# Fitting a nanobody to a DUF2577 protein

An arginine on a target loop stood out at this site, a positive charge among many aspartates and glutamates. The target was a DUF2577 domain-containing protein from Bacilli, and the binder was a nanobody.

Target sequence: MDQYLTIEKFNKLLTKWNGKKVRVVKQEIDDCDELIIDLRAVTYESNPHRLDEYTPLHSLQLNGTGQVENSAQNMEQLPSSVYEIPLEDSSLYQFDGSRFSLTTDRGIYTIEVIE

Starting nanobody: QVQLQESGGGLVQPGGSLRLSCAASGFSFRLDDMSWVRQAPGEGREWVSYISWSGAYTYYADSVKGRFTIARDNVKNTLYLLMDSLKSDDTAVYYCARHRFNFLPSRNLGSLKVWGQGTQVTVSS

Modelled complex:
């Protein structure tokens, strides 16, 4: 049974993973991208001066040192990192005890601790 | 189908101006960071400019700072590059590109997908 969270509760739970290495996977219709972050902080940001009403008001920011994993290639270290996920009113937030899921129009993001 | 279609290139004299457009479809344009990338004949790809999904952050390559302006219209799903004070070194095919992740700051070519055919800009006397 899927139980959806508020963004506030999702952010509060995810913040407990600060200081851990996490894998973020973004699944789109025809594509899958993967990012590994030494997660330093999780923040929830507002964009009150947005360009228009179609631009989301909020974003989730993952702060940390990151690496991008290509499908068949080596890991590339990113120079520094704020990773943003725009949050729409229709976005859905889940946590099953071991994996966070964030469903957006861009795709489905999953976040897991790497062990 | 994700599509990016660039237009607005052409032949212009040094010191001239052009406005490039990139029409986006098949994805939620309003959720993606976007960049312009250019490729001169016989050269590798060079990142030119970046704009965040929200429009709150923009960055420019040193070679174009003060001359180029990136903009986006999330209602019309269109990315723009306003180019002023054009130089011969700006001659290139210009591509708009979609970022795989919304990364700040975003100068990393490895995080980009390039989807269009590009639009030719030629700066010649």
């Amino acid at each position: 049974m899927d139980q959806y969270l508020t963004i506030e509760k999702f952010n509060k739970l995810l913040t407990k993973w600060n200081g851990k290495k996490v894998r973020v996977v973004k699944q789109e219709i025809d594509d899958c991208d993967e990012l590994i972050i030494d997660l330093r902080a999780v923040t929830y940001e507002s964009n009150p001066h947005r360009l228009d009403e179609y631009t989301p008001l909020h974003s989730l920011q993952l702060n940390g040192t990151g690496q991008v994993e290509n499908s068949a290639q080596n890991m590339e270290q990113l120079p520094s990192s704020v990773y943003e996920i725009p949050l729409e009113d229709s976005s859905l937030y889940q946590f099953d005890g071991s994996r966070f899921s964030l469903t957006t129009d861009r795709g489905i993001y999953t976040i897991e601790v790497i062990e | 189908q994700v599509q990016l279609q660039e237009s607005g290139g052409g032949l212009v004299q040094p010191g001239g101006s052009l406005r490039l457009s990139c029409a986006a479809s098949g994805f939620s344009f309003r959720l993606d960071d976007m960049s312009w990338v250019r490729q001169a004949p016989g050269e590798g790809r060079e990142w030119v400019s970046y704009i965040s999904w929200s429009g709150a952050y923009t960055y420019y390559a040193d070679s174009v700072k003060g001359r180029f302006t990136i903009a986006r219209d999330n209602v019309k799903n269109t990315l723009y590059l306003l180019m002023d004070s054009l130089k011969s070194d700006d001659t290139a095919v210009y591509y708009c590109a979609r970022h795989r992740f919304n990364f700040l700051p975003s100068r990393n070519l490895g995080s980009l997908k390039v989807w269009g055919q590009g639009t030719q800009v030629t700066v010649s006397s």

That arginine, target R106, met both CDR1 and CDR3 of the binder, while CDR3 also paired its backbone with a target strand at V82 and E84. Numbering runs sequentially along each chain, without an antibody scheme. Each mutant was built on the best design so far, called the working design. All structures and binding effects here are computed estimates that only experiments could confirm.

## F101K and L104A

In CDR3, F101 rested against target K26, D33, E34 and L35, while L104 shared a backbone hydrogen bond with target V82. Together, the substitutions were predicted to be strongly unfavorable. No reliable pose emerged. Losing the aromatic packing may have hurt, but neither change was tested alone.

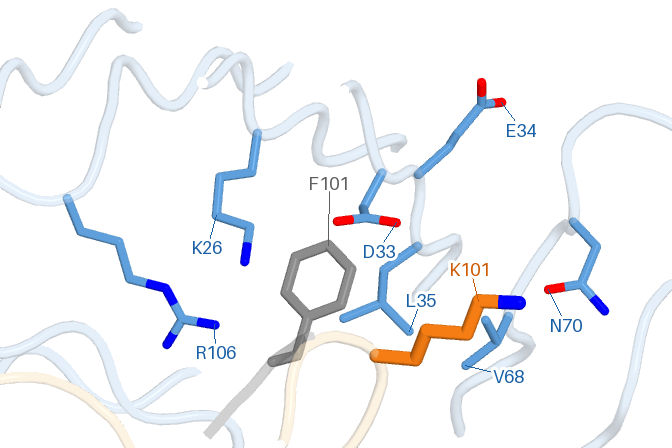
F101K overlaid on the earlier pose near target K26, D33, E34 and L35, with the old side chain gray, the new one orange and target residues blue. Throughout, dashed lines are the polar contacts of just the one model drawn; a bond that most other predictions lack is treated as absent in the text.

## S28R and R100K

S28 in CDR1 grazed target D105 and R106, and R100 in CDR3 formed a salt bridge with target D33. The computed effect was roughly neutral, so neither substitution was kept. R28 gained packing and a hydrogen bond to the target's D105 backbone, while K100 traded the bridge for a bond to the target's E69 backbone. Gains and losses may have cancelled.

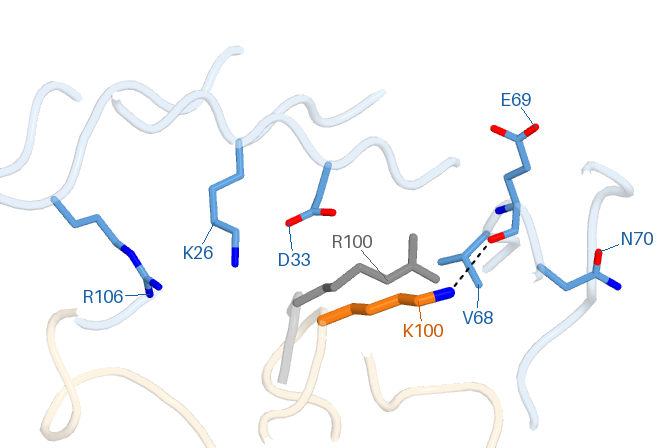
R100K near target K26, D33, E69 and R106.

## R30Y and R100D

This mutant replaced two arginines: R30 in CDR1, paired with target E88 and D105, and R100, paired with target D33. Were the binder to take on both, the expected result would be a large loss of binding. Its placement became uncertain, plausibly because it gave up salt bridges and brought a negative charge to an acidic patch.

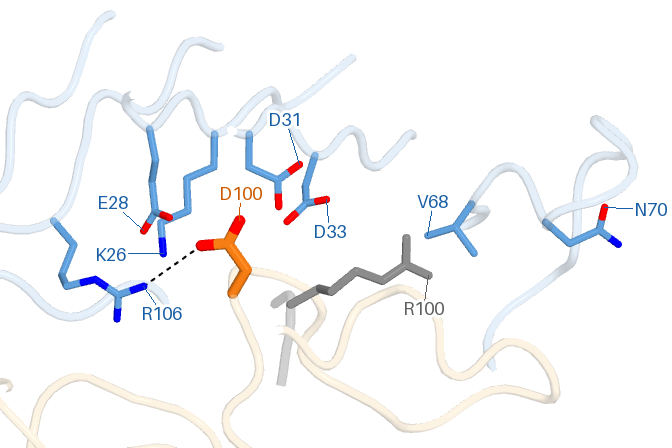
R100D near target K26, E28, D31 and D33.

## N102R and L104E

Binder N102 hydrogen-bonded to target E84 and R106, and L104 continued the backbone pairing at target V82. The mutant showed far poorer predicted binding and had no dependable pose. Either substitution could have introduced repulsion, the arginine with target R106 or the glutamate with target E84.

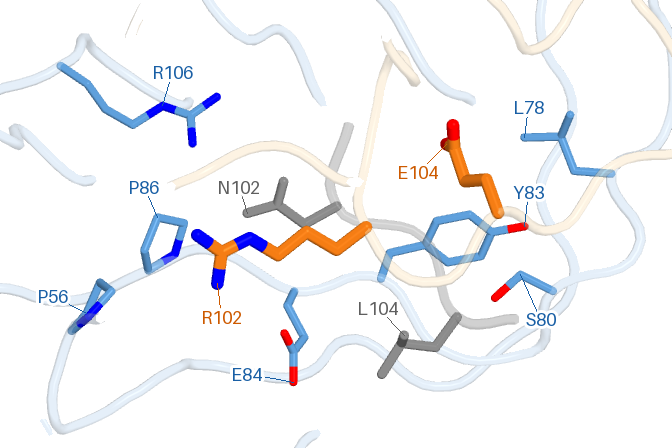
N102R and L104E near target Y83, E84 and R106.

## D32Y and L104A

D32 in CDR1 formed a salt bridge with target R106, while L104 held target V82 through its backbone. This pair was modelled as highly unfavorable. No trustworthy pose was found; the missing charge was a possible cause, though this mutant could not separate the substitutions.

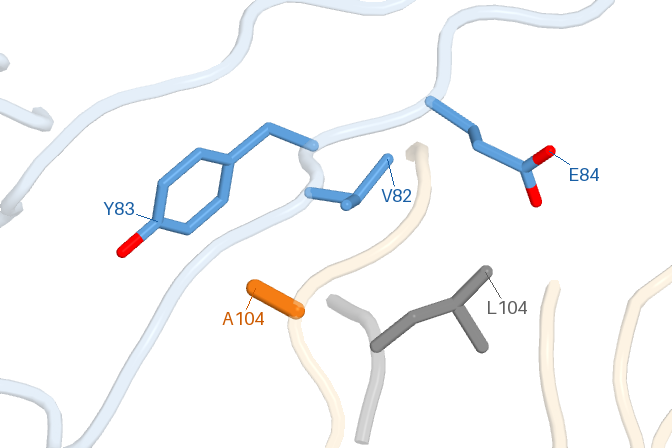
L104A overlaid on the earlier pose beside target V82, Y83 and E84.

## F103L

The ring of F103 in CDR3 lay against target L78, S80 and Y83. The predicted effect of leucine was about neutral, and the working design stayed unchanged. L103 retained only the contact with target Y83, suggesting that a smaller hydrophobic side chain was enough.

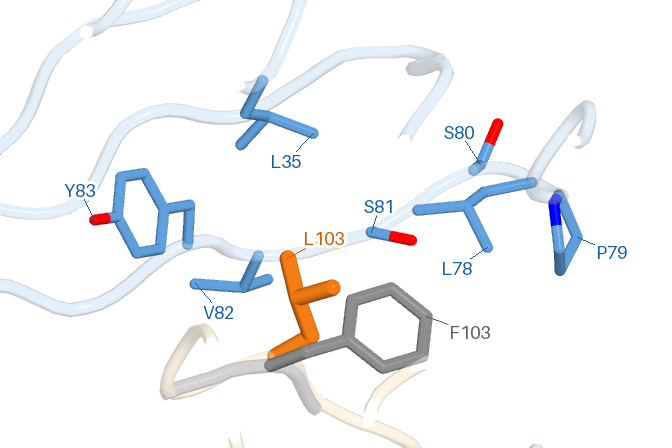
F103L near target L35, L78, S80 and Y83.

## D32Y

Here the only change was to binder D32, the partner of target R106. With tyrosine in its place, a large loss of binding was predicted. The binder could not be placed reliably, probably because a bulky, neutral ring could not replace the charge pair. D32Y alone was thus enough to account for its earlier result with L104A.

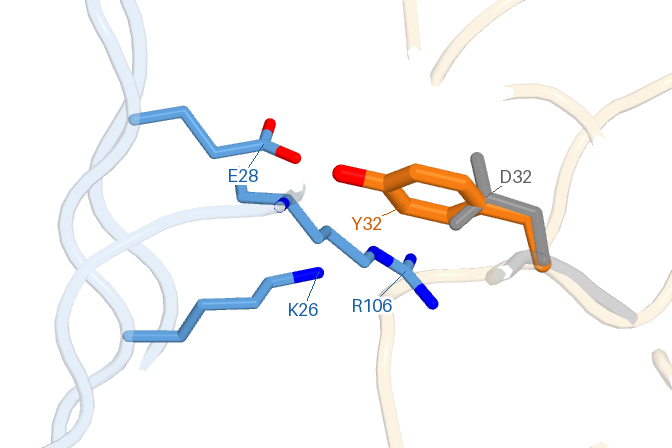
D32Y overlaid on the earlier pose near target K26, E28 and R106.

## L104R

Binder L104 had engaged the target only through its backbone bond to V82. The L104R mutant showed better predicted binding and became the working design. Arginine kept that bond, packed against target V82 and E84, and formed a salt bridge with E84. Elsewhere, binder Y57 gained a hydrogen bond to target E45, while binder R30 lost its bridge to target D105. The benefit likely came from giving an underused side chain a charged partner.

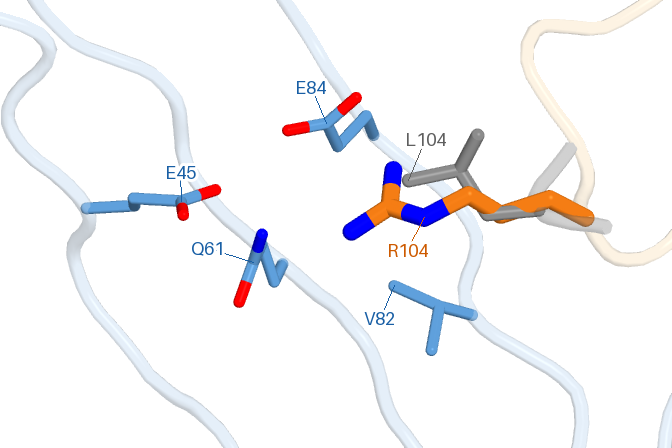
L104R beside target E45, Q61, V82 and E84.

## D32Y on the L104R background

In the new working design, binder D32 still paired with target R106. Tyrosine was computed to be strongly unfavorable, leaving no credible pose. The added bridge from binder R104 apparently could not compensate.

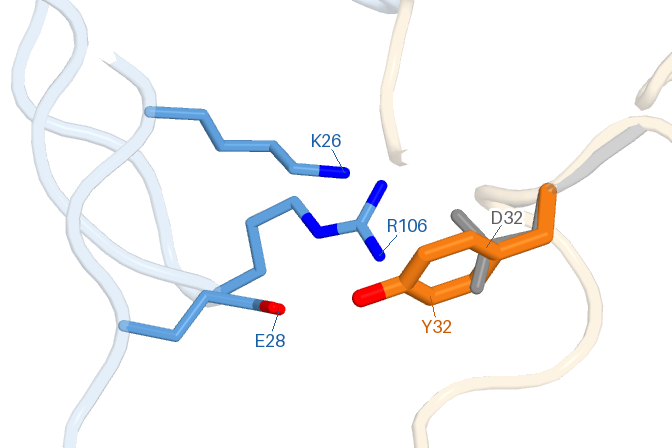
D32Y superimposed on the earlier pose beside target K26, E28 and R106.

## F103L and S111L

Binder F103 now touched target L35, G66, L78, S81 and Y83, whereas S111, further along CDR3, had no consistent contact. The predicted effect was favorable, and both substitutions were carried forward. L103 sat against target L35 and Y83, L111 reached target V68 and L78, and binder F101 also picked up V68. The leucines seemed to share this hydrophobic patch. F103L had been neutral earlier, which points toward S111L, but that substitution was never isolated.

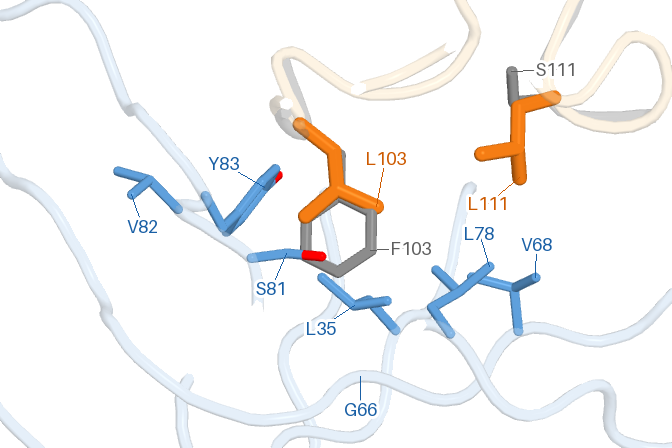
F103L and S111L near target L35, V68, L78 and Y83.

## D32Y on the F103L, L104R and S111L background

With CDR3 revised, the salt bridge from binder D32 to target R106 remained. Were this design to take on D32Y, it would be expected to bind far more weakly. Again no convincing pose appeared, suggesting that extra hydrophobic packing was no replacement for the charge pair.

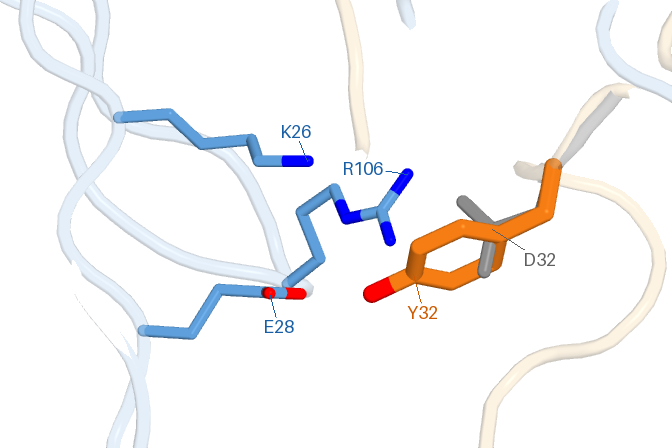
D32Y laid onto the earlier pose with target K26, E28 and R106.

## W53L

W53 in CDR2 spread across target T55, P56, S59, E84 and P86 and hydrogen-bonded to E84. The W53L mutant showed poorer predicted binding. Leucine lost the hydrogen bond and no longer reached target T55 or S59. Tryptophan probably suited this surface because it combines a broad ring with a hydrogen-bond donor.

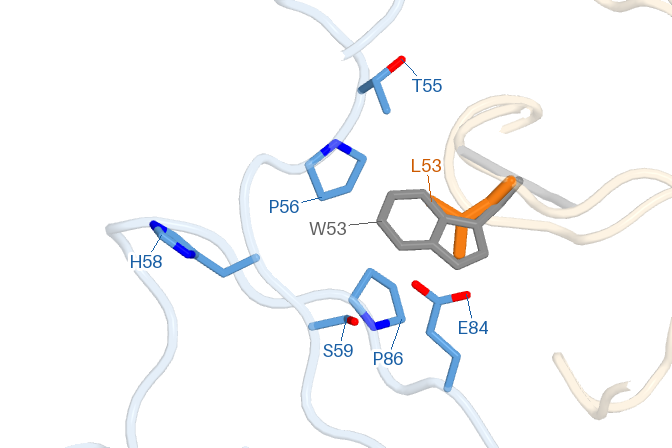
W53L near target T55, P56, S59, E84 and P86.

## D32Y and G110S

Binder D32 bridged to target R106, while G110 in CDR3 had no lasting target contact. The combination was predicted to be very unfavorable and gave no reliable pose. That matched D32Y alone, so the influence of G110S remained unknown.

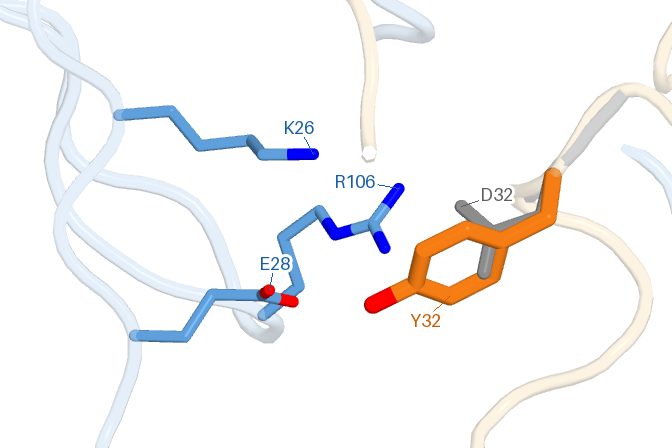
D32Y placed on the earlier pose near target K26, E28 and R106.

## N108S

N108 in CDR3 made a hydrogen bond to target E76. The modelled effect of serine was essentially neutral, and it was not adopted. S108 only brushed E76, and binder L111 lost touch with target V68. Neither contact appeared decisive.

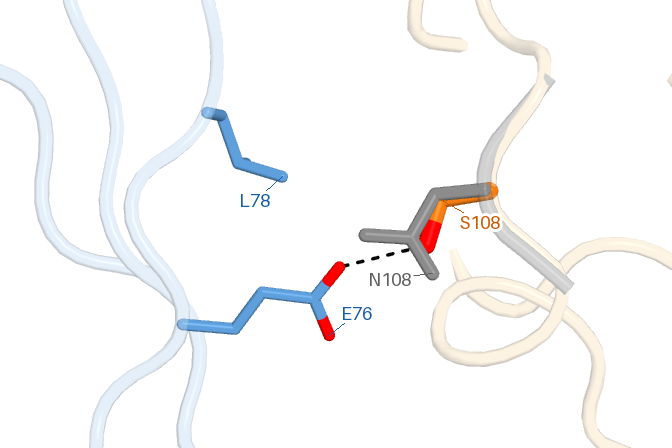
N108S beside target E76 and L78.

## R107T

R107 in CDR3 had no stable partner on the target. With threonine there, little change in binding was predicted, and the working design kept arginine. T107 found no partner either, suggesting that a positive charge added little without an acid to pair with.

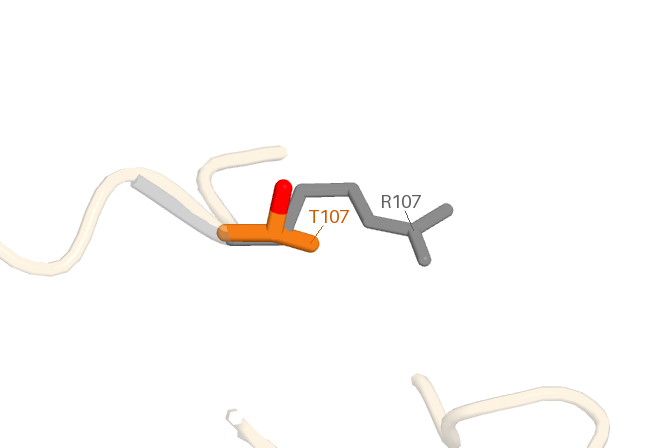
R107T, with no target residue close enough to be drawn.

## R104W

Binder R104 leaned on target V82 and formed a salt bridge with target E84. The R104W mutant showed weaker computed binding. Only the backbone bond to V82 survived, so bulk alone did not seem to reproduce arginine's contribution.

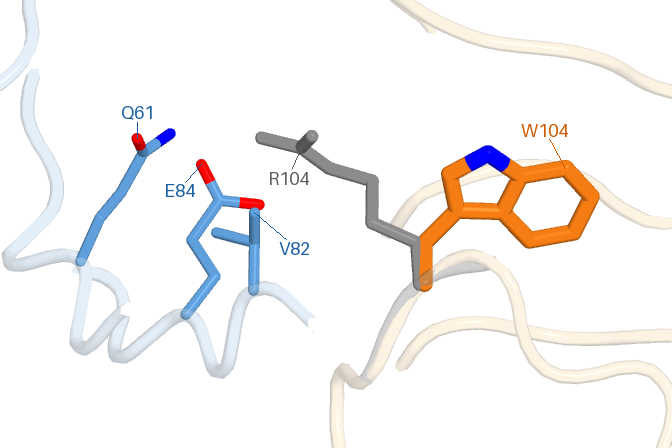
R104W beside target Q61, V82 and E84.

## R104N

Asparagine was next to replace binder R104 at its contacts with target V82 and E84. The substitution was predicted to be unfavorable. N104 kept just the backbone bond, although binder R30 regained its bridge to target D105. Like leucine and tryptophan, asparagine lacks the positive charge that probably made arginine useful here.

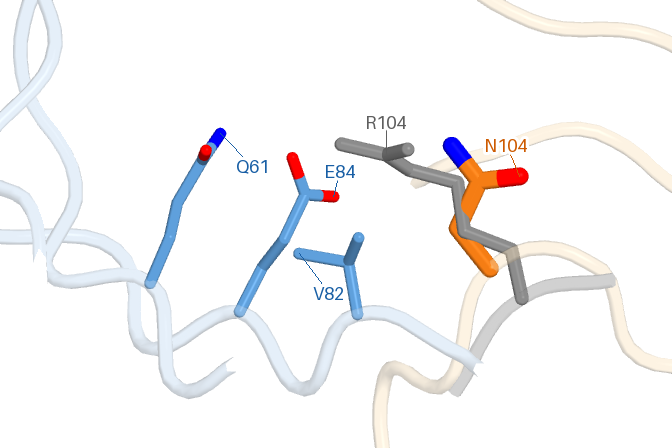
R104N beside target Q61, V82 and E84.

## The final design: F103L, L104R and S111L

The best design carried these three substitutions and was predicted to bind far better than the starting nanobody, with moderate confidence in its modelled interface.

Final sequence: QVQLQESGGGLVQPGGSLRLSCAASGFSFRLDDMSWVRQAPGEGREWVSYISWSGAYTYYADSVKGRFTIARDNVKNTLYLLMDSLKSDDTAVYYCARHRFNLRPSRNLGLLKVWGQGTQVTVSS

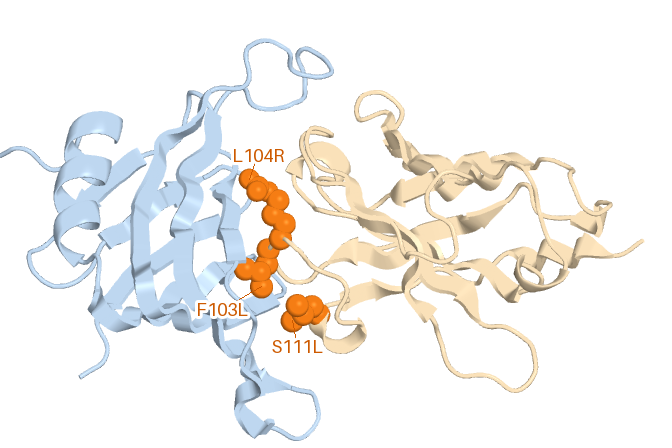
The final complex, with the target pale blue, the binder pale orange and side chains that differ from the start as orange spheres.

The predictions favored a CDR3 that paired its backbone with the target strand through positions 102 and 104, with arginine at 104 reaching target E84. They also favored hydrophobic cover for target L35, V68, L78 and Y83, supplied by binder F101, L103 and L111. Outside CDR3, they preferred aspartate at binder position 32, facing target R106, and tryptophan at 53, spanning target P56 and P86. Binder positions 107 and 108 tolerated the small polar residues tried.

The clearest thing to avoid was D32Y, which sharply weakened predicted binding on every background. Leucine at 53 and the uncharged residues tried at 104 were also disfavored. Mutants containing R100D, F101K or N102R fared badly too, though each carried a second substitution that may share the blame. Overall, the predictions favored a binder that met the target's acids with well-placed positive charges while keeping a negative one for R106.